Engineer: The target is a putative lipocalin from Rhipicephalus ticks: MQMQRIIKPFVCVFTIAPLISGGWTSSEVTPDMTKFLNTSDPIWSYMTTSNRREYDCKVDVIGDIQDTNVLFRRFLGYRKVIISDWVLFLNGHLYYKNARYGNNRPIYNAMNVSFREHGNSLDDEKLIYQNVNNTCGIVEVTDLAHAGPGITYELRVKNSSIERASETDCFNVYKKRCAELKSRTYQIAKTY

The starting design is a 64-residue minibinder: LSDNTNKAVVKRKDGKYHLYFLAPNGRLQATVTLSATATFDDVEKVVDMMRKMSGEEIEIEVKD

Modelled complex:
């Protein structure tokens, strides 16, 4: 008997969307990871381009932000494995990630994620899009825990906006980027 | 000399396996609760998933 917990029912959805040209917003919103994370609202990884998922749900709950250090919990859900709860206790180090040079930006757009006590990185997360209302964003994830780290993209949506996640400008921007990259994407925060 | 290996401490409580993943210094890194139908083989599978996720060696320690 599977139990529904804090994690909503989910279905993997494979979607091939037509390319949509034209901008969603004409003005650049500077991604601000500190501002994105500064909430008590659970943050859902609503869609991902990762095909190596050992979990069917991923939700981040922010505990504390002090300067460049973020303490948070990551809840992983497994529908097909007899796991009731899986909680990671994580630390994030906020920084500015640019191409090769320069960190003169006053706003942190990235976070290096690790388990608290050993310093090994799990992944590196860069906020590449953030909507004006600060309810969703697109995160570029570099997996650092495996040999040959891959880059994947996640559409992250705060819990207050999850019911209409597919109606957000973040959703449209995310689908456009997946089409440009010719990458498949999967929904991982859907109904049971 | 102290042990510098990560540990997965396994306890059975209320008919369910509970896993506590500890750094060598004893700091809690993760918790996993399995359903009442889980077996010890499932515990071993979860520890393997955590080894892959963390990139760390993990020693299983069963407690009463």

Where does it sit?

Analyst: Its third strand pairs with the target's I82 to F89 stretch, while its helix covers nearby side chains, including target W86 and F115. Nothing here is measured in a lab: the structures are predictions, and each effect is judged from the computed interface.

Engineer: Binder loop residue R27 forms a salt bridge with target E117. What's R27→V likely to do to binding?

Analyst: It's predicted to enhance it. Valine still touches E117 but loses the salt bridge, so the contacts don't explain the gain. This variant becomes the parent sequence.

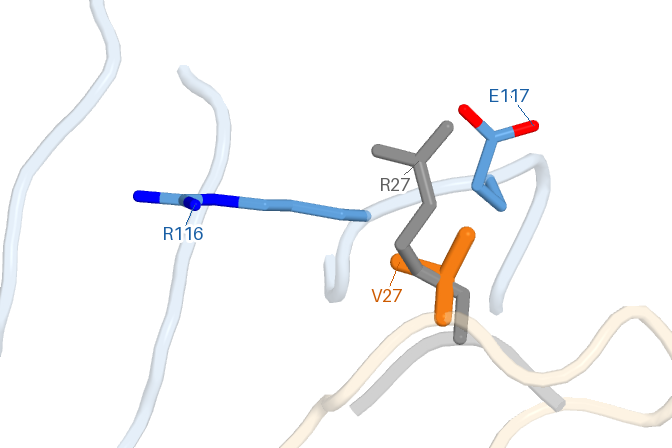
R27→V beside target R116 and E117, with the old side chain gray, the new one orange and target residues blue. In every panel, a dashed line is a polar contact in that particular model; the text goes by what most predictions agree on, which may be fewer bonds.

Engineer: D42, on the binder's helix, rests against target I82. How does the D42→V variant bind compared with the parent sequence?

Analyst: About equally in the prediction, so the edit isn't kept. Valine also meets I82, and a more hydrophobic contact apparently adds little.

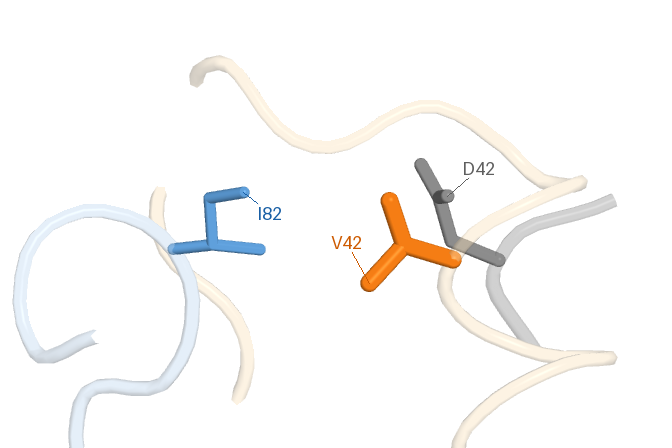
D42→V beside target I82.

Engineer: In the binder's pairing strand, Q29 shares a backbone hydrogen bond with target F89, touches F115 and bonds to R116's backbone. Binder L34 contacts target I83. Which direction does binding move with Q29→L and L34→I?

Analyst: Upward, as modelled, and both join the parent sequence. L29 retains only the F89 bond, and I34 just grazes the target. Binder S35 switches its backbone bond from target I82 to I83, and binder A23 meets target E117. The strand may settle more comfortably, though neither edit can take the credit alone.

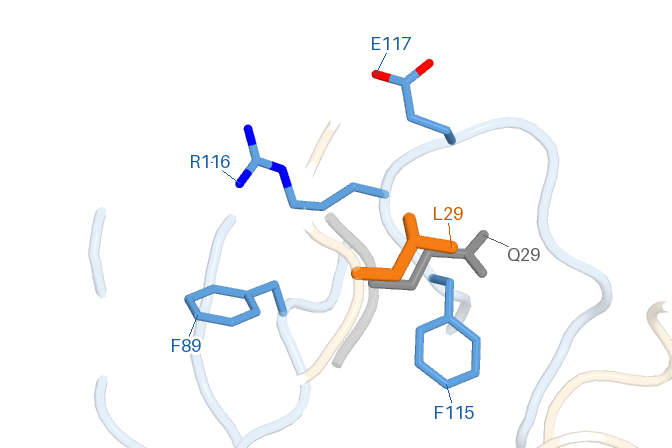
Q29→L among target F89, F115, R116 and E117.

Engineer: Binder D42 touches target I82, while binder S54, at the helix's end, touches target F115 and bonds through its backbone to N120. What are D42→E and S54→N likely to do?

Analyst: Likely nothing, and neither is kept. The I82 and F115 contacts persist, while binder positions 54 and 55 lose their bonds to N120, suggesting those contribute little.

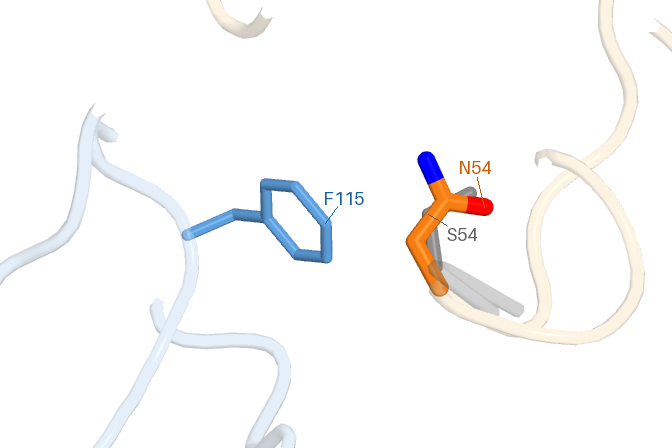
S54→N beside target F115.

Engineer: Binder helix residue M50 lies against target W86 and F115. How does the M50→F variant compare?

Analyst: It's predicted to bind much like the parent sequence, which stays. Phenylalanine reaches the same rings, so either hydrophobic side chain seems adequate.

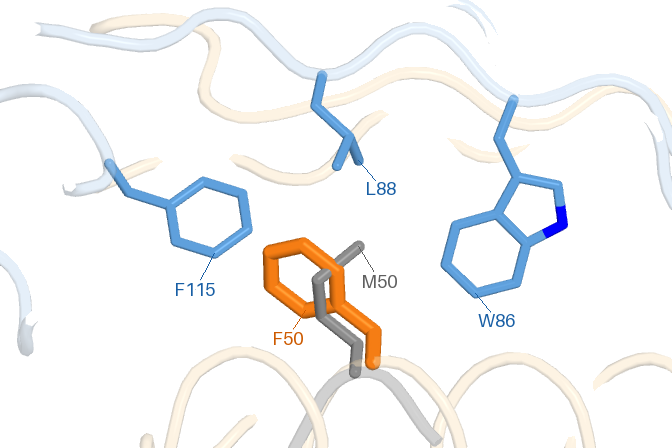
M50→F among target W86, L88 and F115.

Engineer: Binder loop residue N25 brushes target E117, and binder L29 pairs with target F89. Which way does binding go with N25→D and L29→N?

Analyst: Sharply downward in the prediction, so both are dropped. D25 gains a salt bridge to target R116, and N29 keeps its pairing and touches F115, but binder A23 and V27 lose target E117. The loop may shift, and asparagine generally suits strands less well than leucine. Either edit could be responsible.

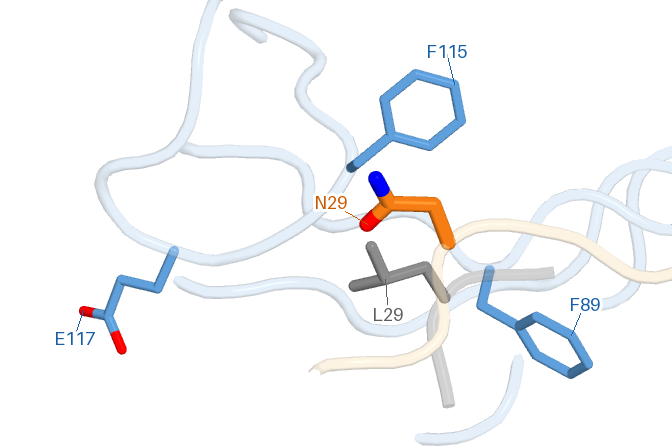
L29→N among target F89, F115 and E117.

Engineer: In the binder, loop residue A23 touches target E117, and strand residue V32 leans on target W86. What are A23→Y and V32→G likely to do to binding?

Analyst: They're expected to diminish it, so neither stays. Y23 contacts target R116 instead, G32 hardly reaches W86, and binder M53 loses W86 too. Glycine plausibly leaves a gap and loosens the strand, though the tyrosine may also contribute.

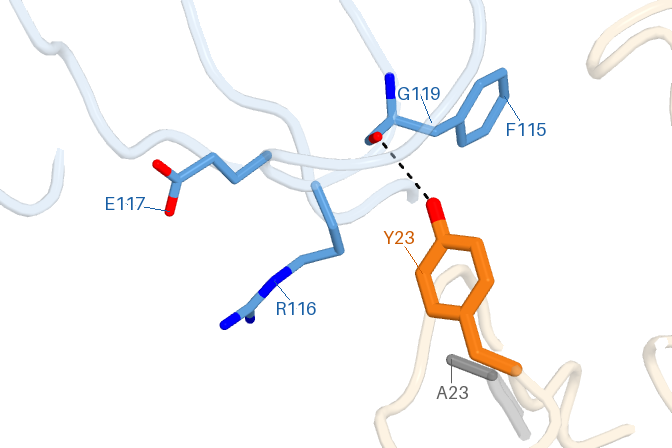
A23→Y near target F115, R116, E117 and G119.

Engineer: Binder strand residue T33 shares a backbone hydrogen bond with target D85. How does the T33→D variant bind?

Analyst: Much as the parent sequence does, by prediction, so threonine stays. The bond survives, presumably because it doesn't involve the side chain.

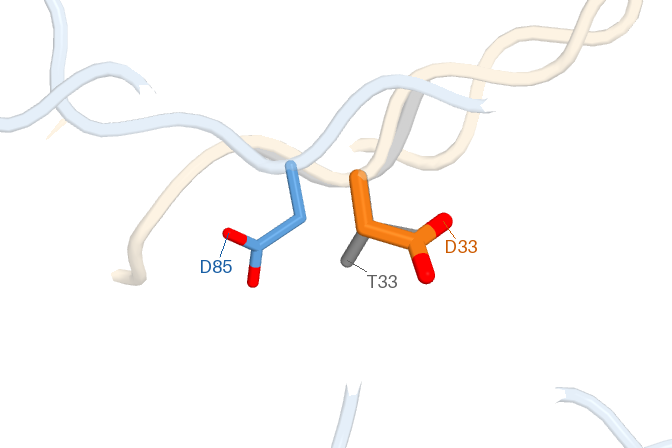
T33→D beside target D85.

Engineer: Binder A30, in the strand, touches target L88. Binder M53, in the helix, nestles among target W86, L88, F115 and L122. Where does binding move with A30→P and M53→Q?

Analyst: Far downward, as computed, and both are discarded. The variant has no reliable placement, so its contacts can't be read. Proline may disrupt the strand, and glutamine may be too polar for that hydrophobic patch, but their effects aren't separable.

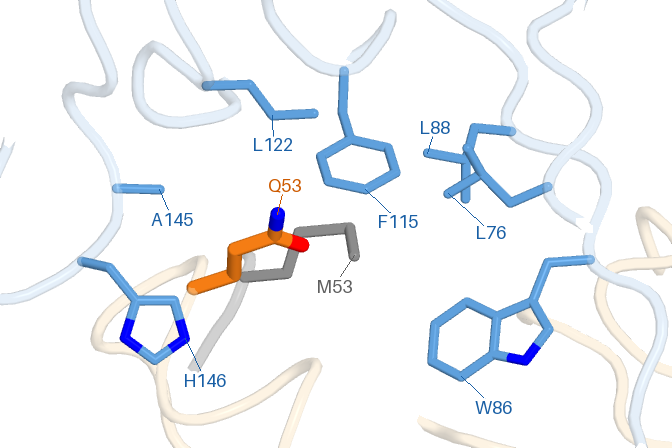
M53→Q, overlaid on the parent sequence's pose, with target L76, W86, L88, F115, L122, A145 and H146.

Engineer: Binder V27 touches target E117, and M49 on the binder's helix lies against target Y78 and W86. What's the likely effect of V27→H with M49→W?

Analyst: Much weaker binding is predicted, so the parent sequence stands. Both positions keep their partners, and W49 adds target E54 and I83, yet binder S35 loses its hold on I83. The bulky ring might displace that end of the strand, although histidine could matter too.

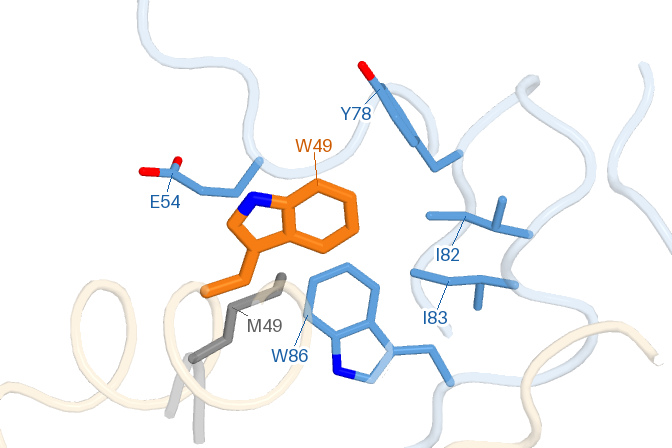
M49→W among target E54, Y78, I82, I83 and W86.

Engineer: Binder S35, in the loop just past the strand, touches target I83 and bonds to its backbone. How does the S35→W variant compare?

Analyst: It's predicted to bind far more weakly, so serine stays. Tryptophan touches target S84 instead, the I83 bond disappears, and even distant binder M53 loses target F115. A side chain this large probably can't fit without shifting the binder.

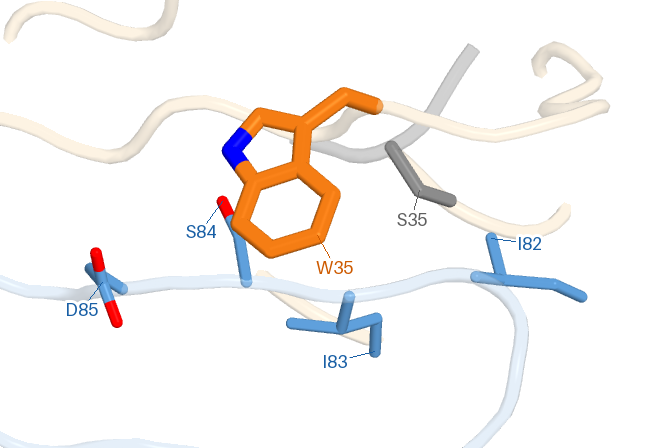
S35→W beside target I82, I83, S84 and D85.

Engineer: Binder L29 pairs with target F89, and binder M49 contacts target Y78 and W86. Which direction does binding take with L29→W and M49→F?

Analyst: Steeply downward in the prediction, and neither is kept. W29 holds the pairing and adds target F115 and H118, while F49 trades Y78 for target E54. Both variants with a ring at 49 fare badly, which suggests flexible methionine fits better, but each carries another edit.

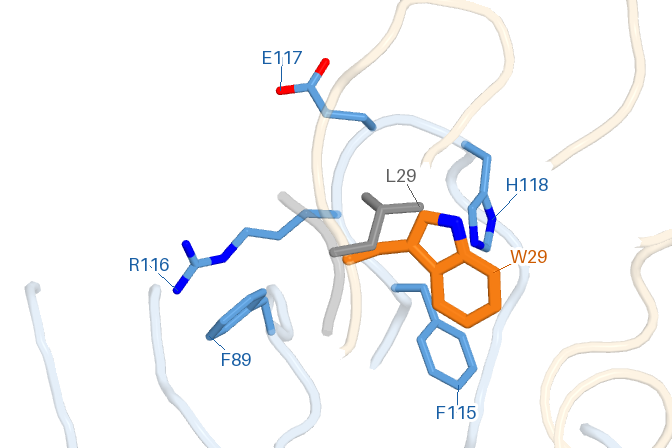
L29→W among target F89, F115, R116, E117 and H118.

Engineer: K63, on the binder's fourth strand, has no lasting contact with the target. What's K63→Q likely to do?

Analyst: Likely nothing, so lysine stays. Glutamine also sits away from the interface, which probably explains it.

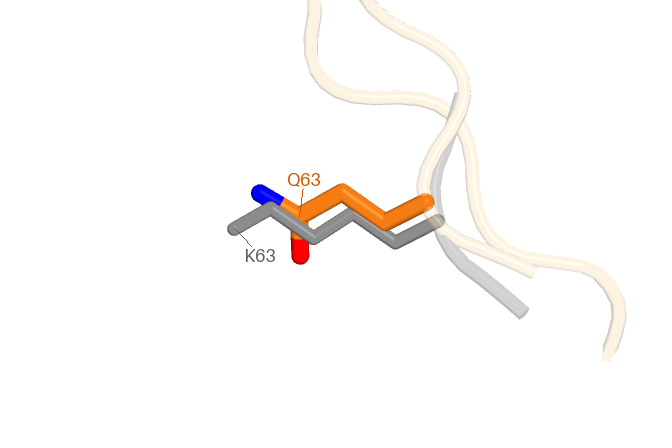
K63→Q, with no target residue near enough to draw.

Engineer: Binder T31 pairs with target V87's backbone, and binder M53 touches target W86, L88, F115 and L122. How does a variant with T31→S and M53→L bind?

Analyst: About like the parent sequence, as modelled, so it isn't adopted. Serine preserves the backbone bond, and leucine retains F115 and L122. Partial hydrophobic coverage of that patch may be enough.

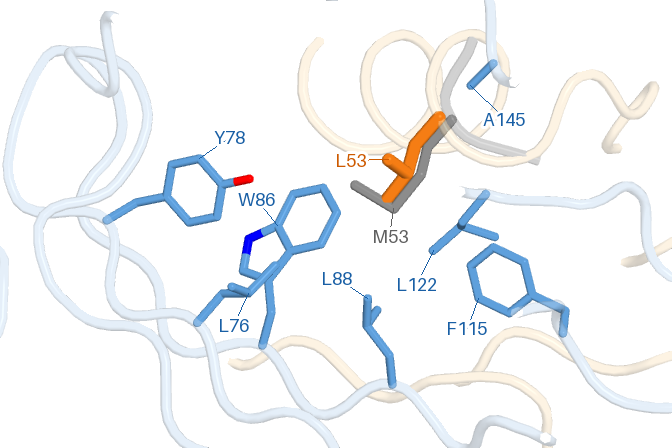
M53→L among target L76, Y78, W86, L88, F115, L122 and A145.

Engineer: In the binder's loops, L28 touches target F89, and E56 skims target H118, G119 and N120. Which way does binding move with L28→F and E56→M?

Analyst: Nowhere much; the prediction stays flat, and neither is kept. F28 still meets F89, and M56 settles against H118, while binder M53 loses target F115. These changes may be minor or may offset each other.

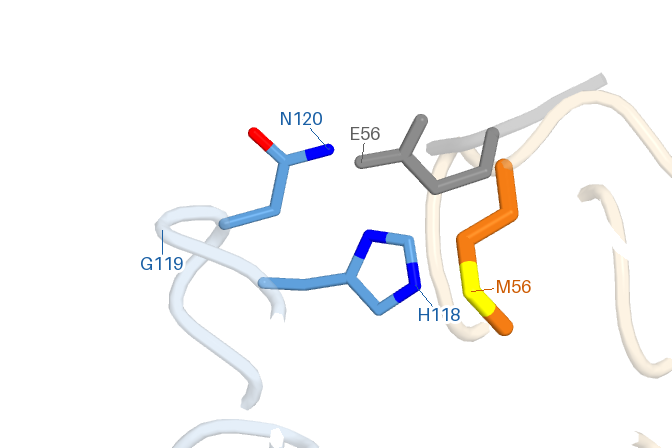
E56→M beside target H118, G119 and N120.

Engineer: Which design comes out best overall?

Analyst: The one carrying R27→V, Q29→L and L34→I. Its interface is confidently modelled, and it's predicted to bind far better than the start: LSDNTNKAVVKRKDGKYHLYFLAPNGVLLATVTISATATFDDVEKVVDMMRKMSGEEIEIEVKD

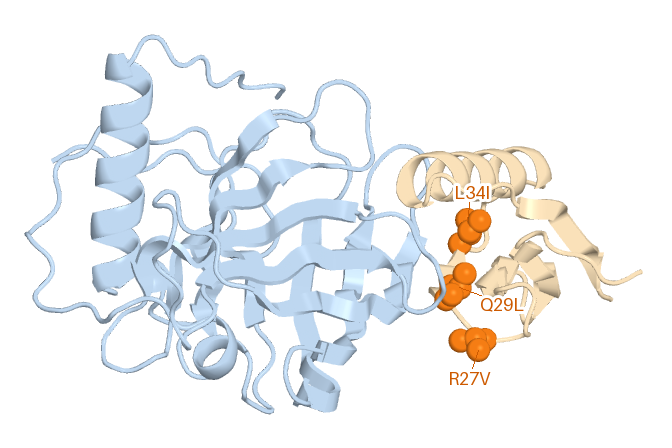
The final complex, with the target pale blue, the binder pale orange and the side chains that differ from the start as orange spheres.

Engineer: So what does this target want from a binder?

Analyst: The predictions favor backbone pairing of binder positions 29, 31, 33 and 35 with target F89, V87, D85 and I83. Beside that, they favor hydrophobic side chains at binder 30, 32, 46, 49, 50 and 53, covering the patch around target W86, L88 and F115.

On the binder, valine is preferred to arginine at 27, leucine at 29 works together with isoleucine at 34, and small serine suits 35. Positions 31, 33, 42 and 50 tolerate the edits tried, as does 53 with leucine.

The clearest thing to avoid is tryptophan at 35. Paired edits also caution, less certainly, against proline or glycine in the pairing strand, asparagine or tryptophan at 29, rings at 49 and glutamine at 53. Extra contacts or a salt bridge don't by themselves promise tighter predicted binding.